The target is an ABM domain-containing protein from a Thermoleophilaceae bacterium.

Target sequence: MQVVQINWVVNPFRGDKFEHAWRSRAEAVLDYGASAYALFRSKEDPLKFTQLSYFEDKLDWDRYWLSEEISDARAEISGWYQVPLLPVWHSVVDASTRERAPAQSDG

Starting minibinder sequence: SNRERVARDLKSAADALHRLQDRVEDWEDAEVIFEALAAILRASEGGDLSEVVRSVRRAARRLGSDELRESARRLARRQ

Modelled complex:
Amino acid sequence: MQVVQINWVVNPFRGDKFEHAWRSRAEAVLDYGASAYALFRSKEDPLKFTQLSYFEDKLDWDRYWLSEEISDARAEISGWYQVPLLPVWHSVVDASTRERAPAQSDG
Amino acid sequence: SNRERVARDLKSAADALHRLQDRVEDWEDAEVIFEALAAILRASEGGDLSEVVRSVRRAARRLGSDELRESARRLARRQ
Repeated sequence: MQVVQINWVVNPFRGDKFEHAWRSRAEAVLDYGASAYALFRSKEDPLKFTQLSYFEDKLDWDRYWLSEEISDARAEISGWYQVPLLPVWHSVVDASTRERAPAQSDG
Repeated sequence: SNRERVARDLKSAADALHRLQDRVEDWEDAEVIFEALAAILRASEGGDLSEVVRSVRRAARRLGSDELRESARRLARRQ
């Protein structure tokens, strides 16, 4: 399991637009074989976003990132963010979540 | 089989490109890597190996990579 990180630096006055436009595109990694994703907006600099995507196979990330869907999406918002967008890969040392218990969890 | 060798050689080329990708900071260097990875993906889906050979050779020259040059040679032999 590996995670790829994209550090988005959004141009002035585009932060809210980027958040709205990119939410569904960040989620789309799940259609390309990612097991999880996250999109964070920095509280210290609300123009900075961190996109994390969890993949077993780096080629699945390439399939997502280089797809017509995602390439067109980046082009649609070109000029809103600074380039280059370079992927940074990490090995997952540990990651977990606590799922909210289902309605019958008292049982 | 030749299909199995091609798949293995494509995977090996992709692995080499990913290792270089971890070290590039220049957009132009990253772009040649992206172009080669895109060609590999297309070839994996039934596309022509000639595009992969050309793009991997271009990346090898741009980045000064002996590993990519050897990968391109292996792929060229599969044509």

Every structure and every effect on binding described here is a computational prediction, not a measurement.

## Round 1: Q21L

Q21L, in the binder's first helix, is predicted to be severely damaging. Q21 rests against target P87, and with leucine there the binder can no longer be placed reliably. The polar amide may suit this spot better than a branched hydrocarbon, though that contact alone does not explain so large a loss.

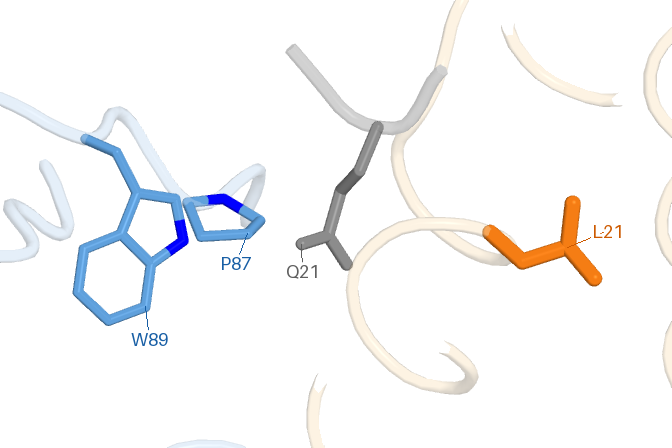
Q21L overlaid on the earlier pose near target P87 and W89, with the old side chain gray, the new one orange and target residues blue. Only one of the repeated predictions is pictured each time, with dashes for its possible hydrogen bonds; the text goes by what most predictions agree on, which may be fewer bonds.

## Round 2: A14K

With A14K, also in helix 1, predicted affinity is much lower. The alanine's methyl group sits against target L59, whereas the lysine variant finds no convincing binding mode. A long, charged side chain probably fits poorly at this close hydrophobic contact.

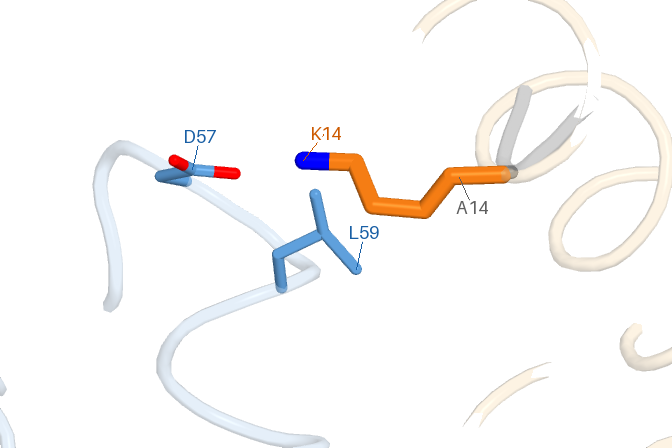
A14K overlaid on the earlier pose, beside target D57 and L59.

## Round 3: F34Y

F34Y, in helix 2, is predicted to be tolerated, with no clear gain. Like phenylalanine, tyrosine lies against target W65, L66 and P87, and its hydroxyl adds a hydrogen bond to target W61. That bond may only repay the cost of taking the hydroxyl out of water. The starting design remains the best so far.

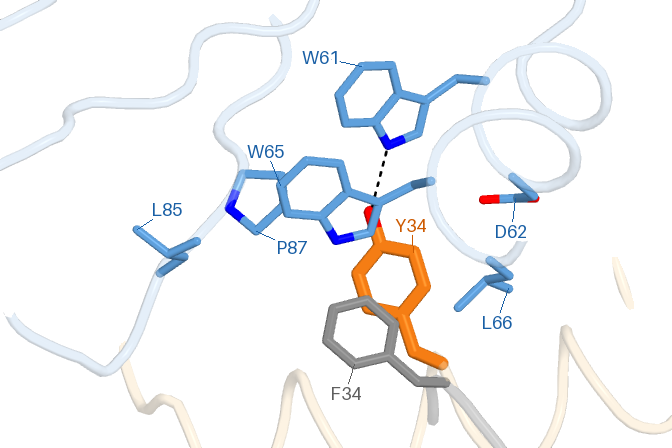
F34Y among target W61, D62, W65, L66, L85 and P87.

## Round 4: A30N

The helix 2 mutation A30N is predicted to be advantageous. Alanine only grazes target L86, while the longer asparagine settles against it, so the benefit plausibly comes from filling a gap. N30 is carried forward.

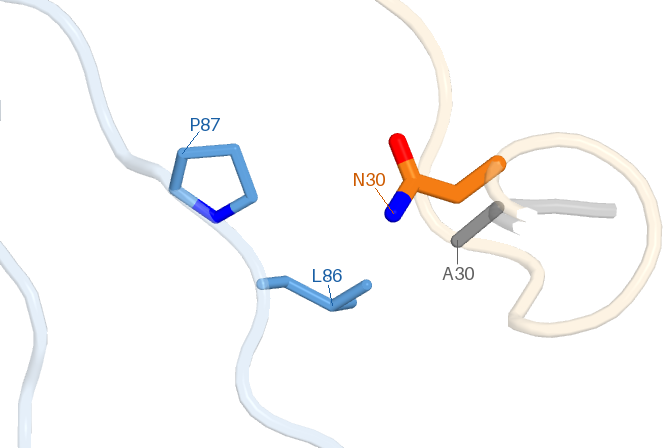
A30N beside target L86 and P87.

## Round 5: F34L and L41Q

Combining F34L and L41Q in helix 2 gives far lower predicted affinity than the best design so far. F34 had covered target W65, L66 and P87, and L41 had met target L59, D62 and R63; the variant has no dependable placement. Losing an aromatic ring or making a hydrophobic contact polar could each be responsible.

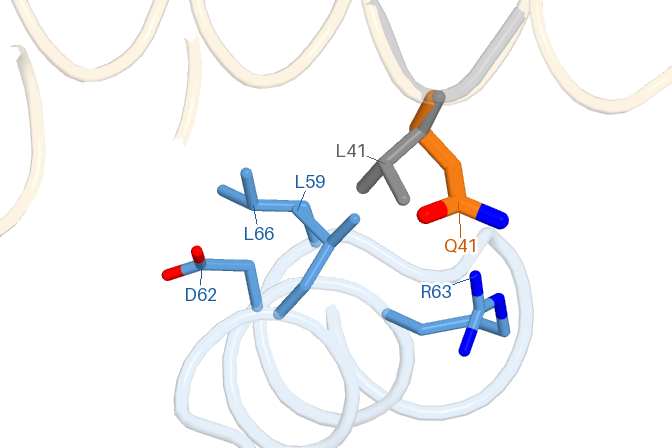
L41Q overlaid on the earlier pose, with target L59, D62, R63 and L66.

## Round 6: K11G and L41F

K11G in helix 1, paired with L41F, is predicted to be highly damaging, and the arrangement of the complex becomes uncertain. Glycine removes the side chain that formed a salt bridge with target D57 and may loosen the helix. Phenylalanine may crowd target L59, D62 and R63, where leucine fitted. The two effects cannot be separated.

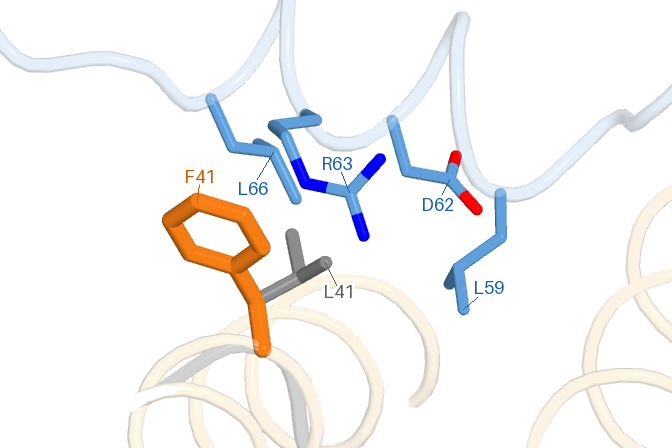
L41F overlaid on the earlier pose, facing target L59, D62, R63 and L66.

## Round 7: N30L

Predicted affinity is lower with N30L, so asparagine stays. Both side chains lie against target L86, and the contacts do not account for the difference. A hydrophobic neighbour evidently does not guarantee that a more hydrophobic residue will be favored.

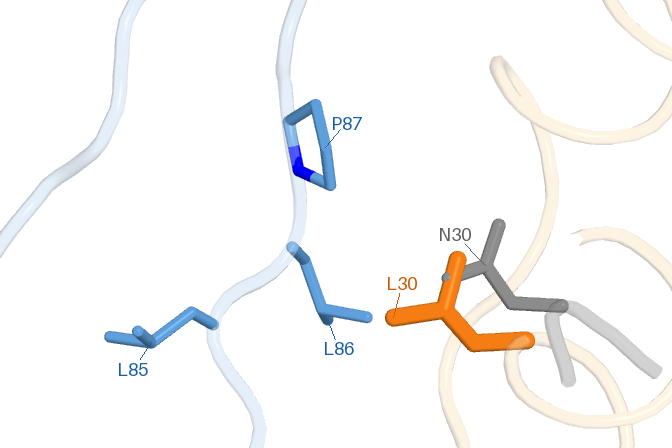
N30L near target L85, L86 and P87.

## Round 8: H18E

H18E, in helix 1, is predicted to be very damaging. Histidine leans on target K58 and L59 and hydrogen bonds to target D62; with glutamate, no trustworthy pose emerges. A likely reason is that the carboxylate repels D62 while giving up the ring's packing surface.

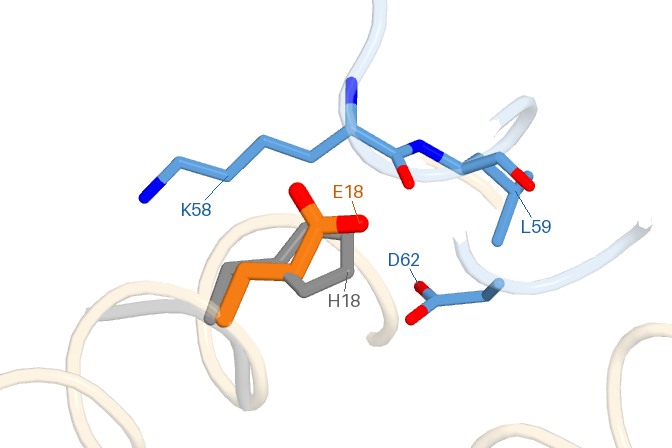
H18E overlaid on the earlier pose, with target K58, L59 and D62.

## Round 9: L37F

Introducing L37F in helix 2 leaves predicted affinity much lower. L37 only brushes target L59, D62 and L66, yet the phenylalanine variant cannot be positioned with confidence. Light contact need not mean spare room, and the ring may be too bulky here.

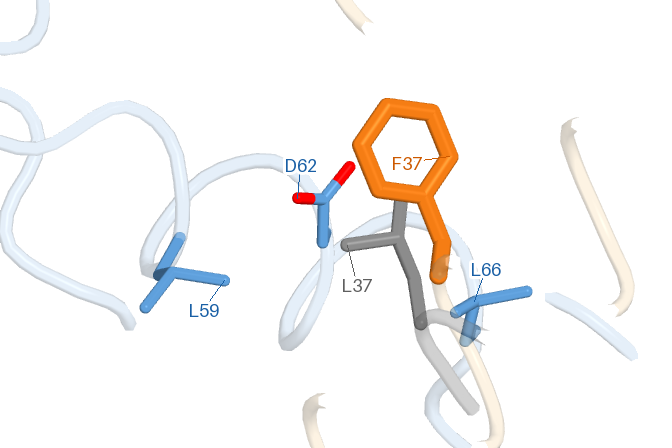
L37F beside target L59, D62 and L66.

## Round 10: L37A and L41T

Together, L37A and L41T are predicted to be strongly damaging. Both binder leucines face the patch around target L59 and D62, and without them the binding mode is unresolved. Shorter side chains may leave that patch poorly covered, and threonine is less suited to a helix, but neither mutation is tested alone.

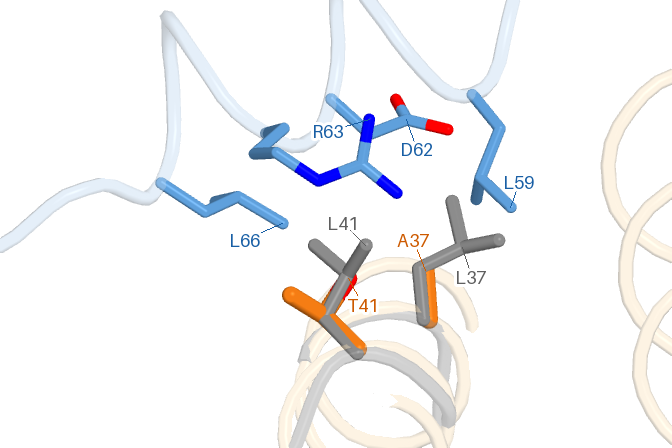
L37A and L41T overlaid on the earlier pose, with target L59, D62, R63 and L66.

## Round 11: W27Q

W27Q, early in helix 2, gives much higher predicted affinity. In the best design so far, tryptophan rests only on target P84. Glutamine contacts both V83 and P84 and hydrogen bonds to the backbone of L85 in the same target loop. A slim, flexible amide seems better able to reach this backbone than a bulky ring.

The gain comes even though binder K11 loses its salt bridge to target D57. Q27 is carried forward with N30.

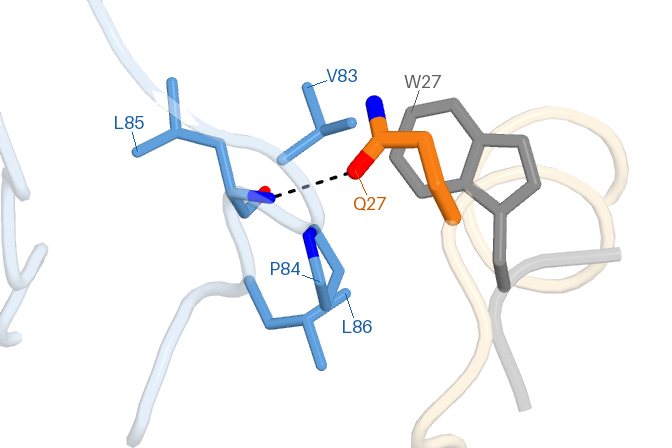
W27Q against target V83, P84, L85 and L86.

## Round 12: H18T and F34H

The pair H18T and F34H is predicted to be severely damaging, and no reliable complex results. Threonine may be too short to reproduce the bond from H18 to target D62. Histidine at 34 offers a smaller, more polar ring to target W61, W65, L66 and P87, all of which F34 now contacts. Either change could drive the loss.

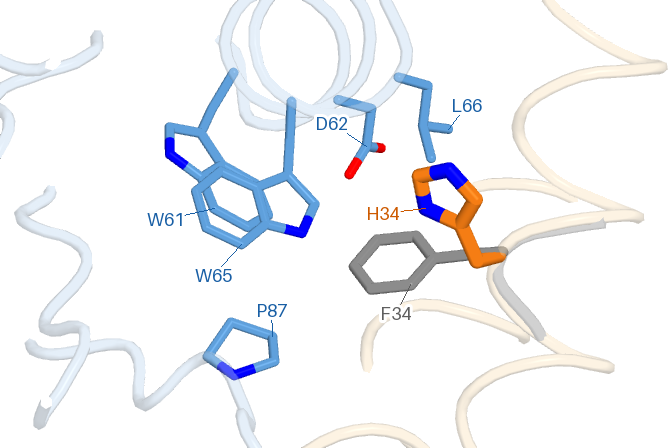
F34H overlaid on the earlier pose, among target W61, D62, W65, L66 and P87.

## Round 13: D26T

D26T, in a binder loop, leaves predicted affinity essentially unchanged. Aspartate skims target L86, and threonine skims both P84 and L86, suggesting that this position is peripheral. The mutation is not kept.

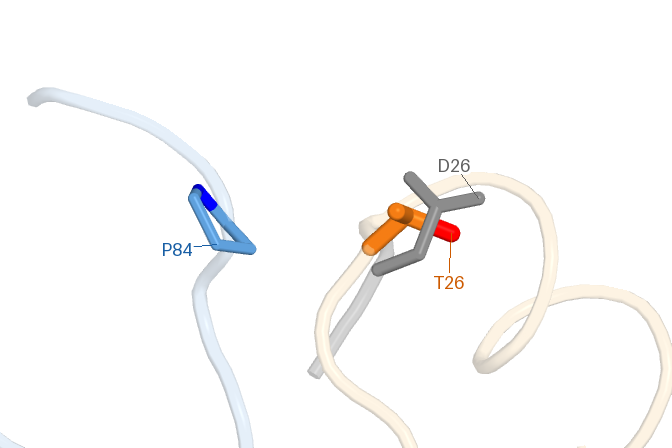
D26T near target P84.

## Round 14: A14F and H18N

Predicted affinity is far lower when A14F accompanies H18N. Both original residues touch target L59, and the variant has no well-defined pose. Phenylalanine may overfill the space at 14, while asparagine may not replace histidine's packing or its bond to target D62. Their individual shares are unknown.

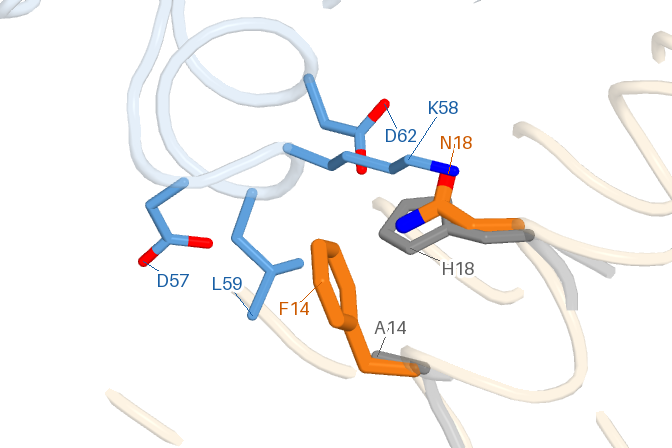
A14F and H18N overlaid on the earlier pose, with target D57, K58, L59 and D62.

## Round 15: K11R and F34Y

K11R with F34Y is predicted to be advantageous. K11 by now only grazes target L59, whereas arginine restores the salt bridge to target D57. Y34 hydrogen bonds to target W61 and stays against W65 and L66, though it gives up the P87 contact.

F34Y alone made little difference in round 3, which hints at a role for arginine, but that was a different background, so the credit belongs to the pair. Both mutations are carried forward.

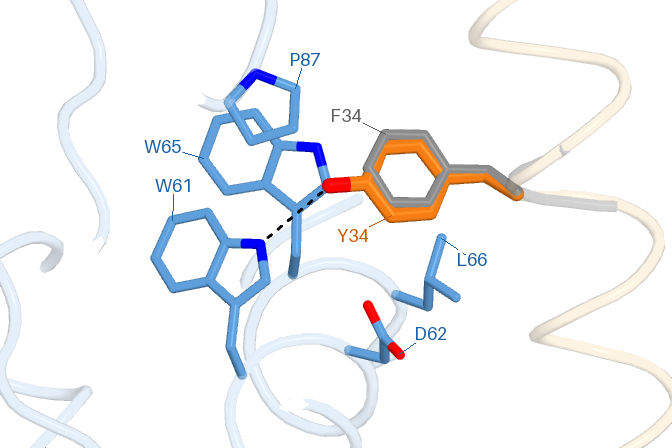
F34Y with target W61, D62, W65, L66 and P87.

## Round 16: R11N and Q27R

R11N with Q27R is predicted to be highly damaging. N11 trades the salt bridge with target D57 for packing and a hydrogen bond with target K58. R27 makes no lasting contact, abandoning glutamine's hold on the target loop.

The binder also shifts. Its D15 gains a salt bridge to target K58 and its H18 meets target W89, but A14 and H18 leave target L59, and N30 leaves target L86. The new contacts apparently cannot make up for those lost.

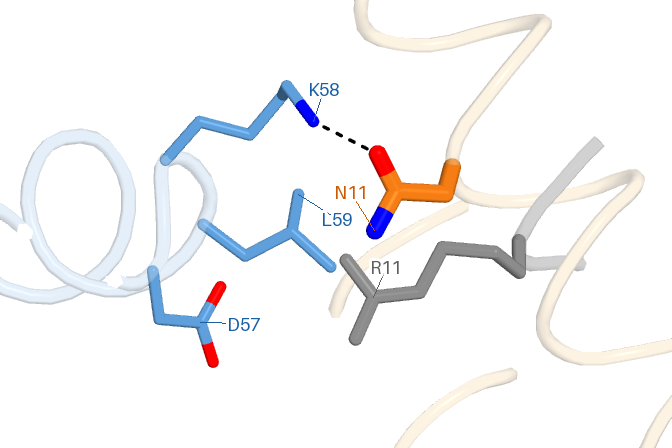
R11N beside target D57, K58 and L59.

## The final design and what the target favors

The best design overall comes from round 15 and carries K11R, W27Q, A30N and F34Y. Its predicted affinity is much higher than that of the starting design, and its interface is modelled with confidence.

Final sequence: SNRERVARDLRSAADALHRLQDRVEDQEDNEVIYEALAAILRASEGGDLSEVVRSVRRAARRLGSDELRESARRLARRQ

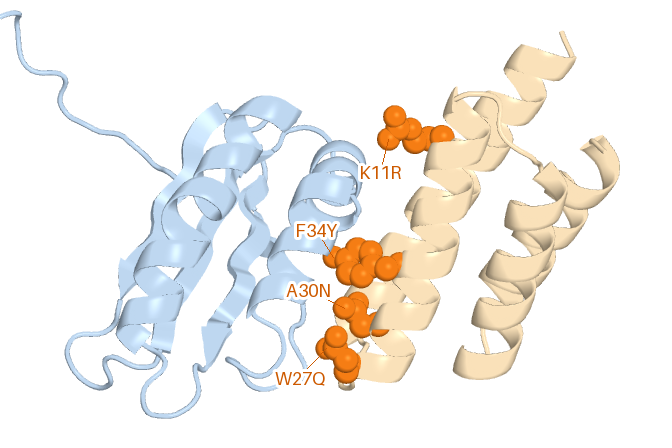
The final complex, with the target pale blue, the binder pale orange and side chains that differ from the start as orange spheres.

Against the target's helix, the predictions favor a small alanine at binder position 14, a histidine at 18 that both packs and bonds to target D62, and leucines at 37 and 41. Binder position 34 does best with phenylalanine or tyrosine against target W61, W65 and L66. Tyrosine there is favored in combination with arginine at 11, which pairs with target D57.

Along the target loop from V83 to P87, the predictions favor amides on the binder: glutamine at 21, asparagine at 30 and glutamine at 27, where it reaches the backbone. Although this loop's side chains are hydrophobic, leucine at 21 or 30 and tryptophan at 27 all fare worse.

The predictions also argue against lysine at 14, glutamate at 18 and phenylalanine at 37. Replacing binder L41, removing the positive charge at 11, putting arginine at 27 or using leucine or histidine at 34 looks unfavorable too, although that evidence comes only from paired mutations.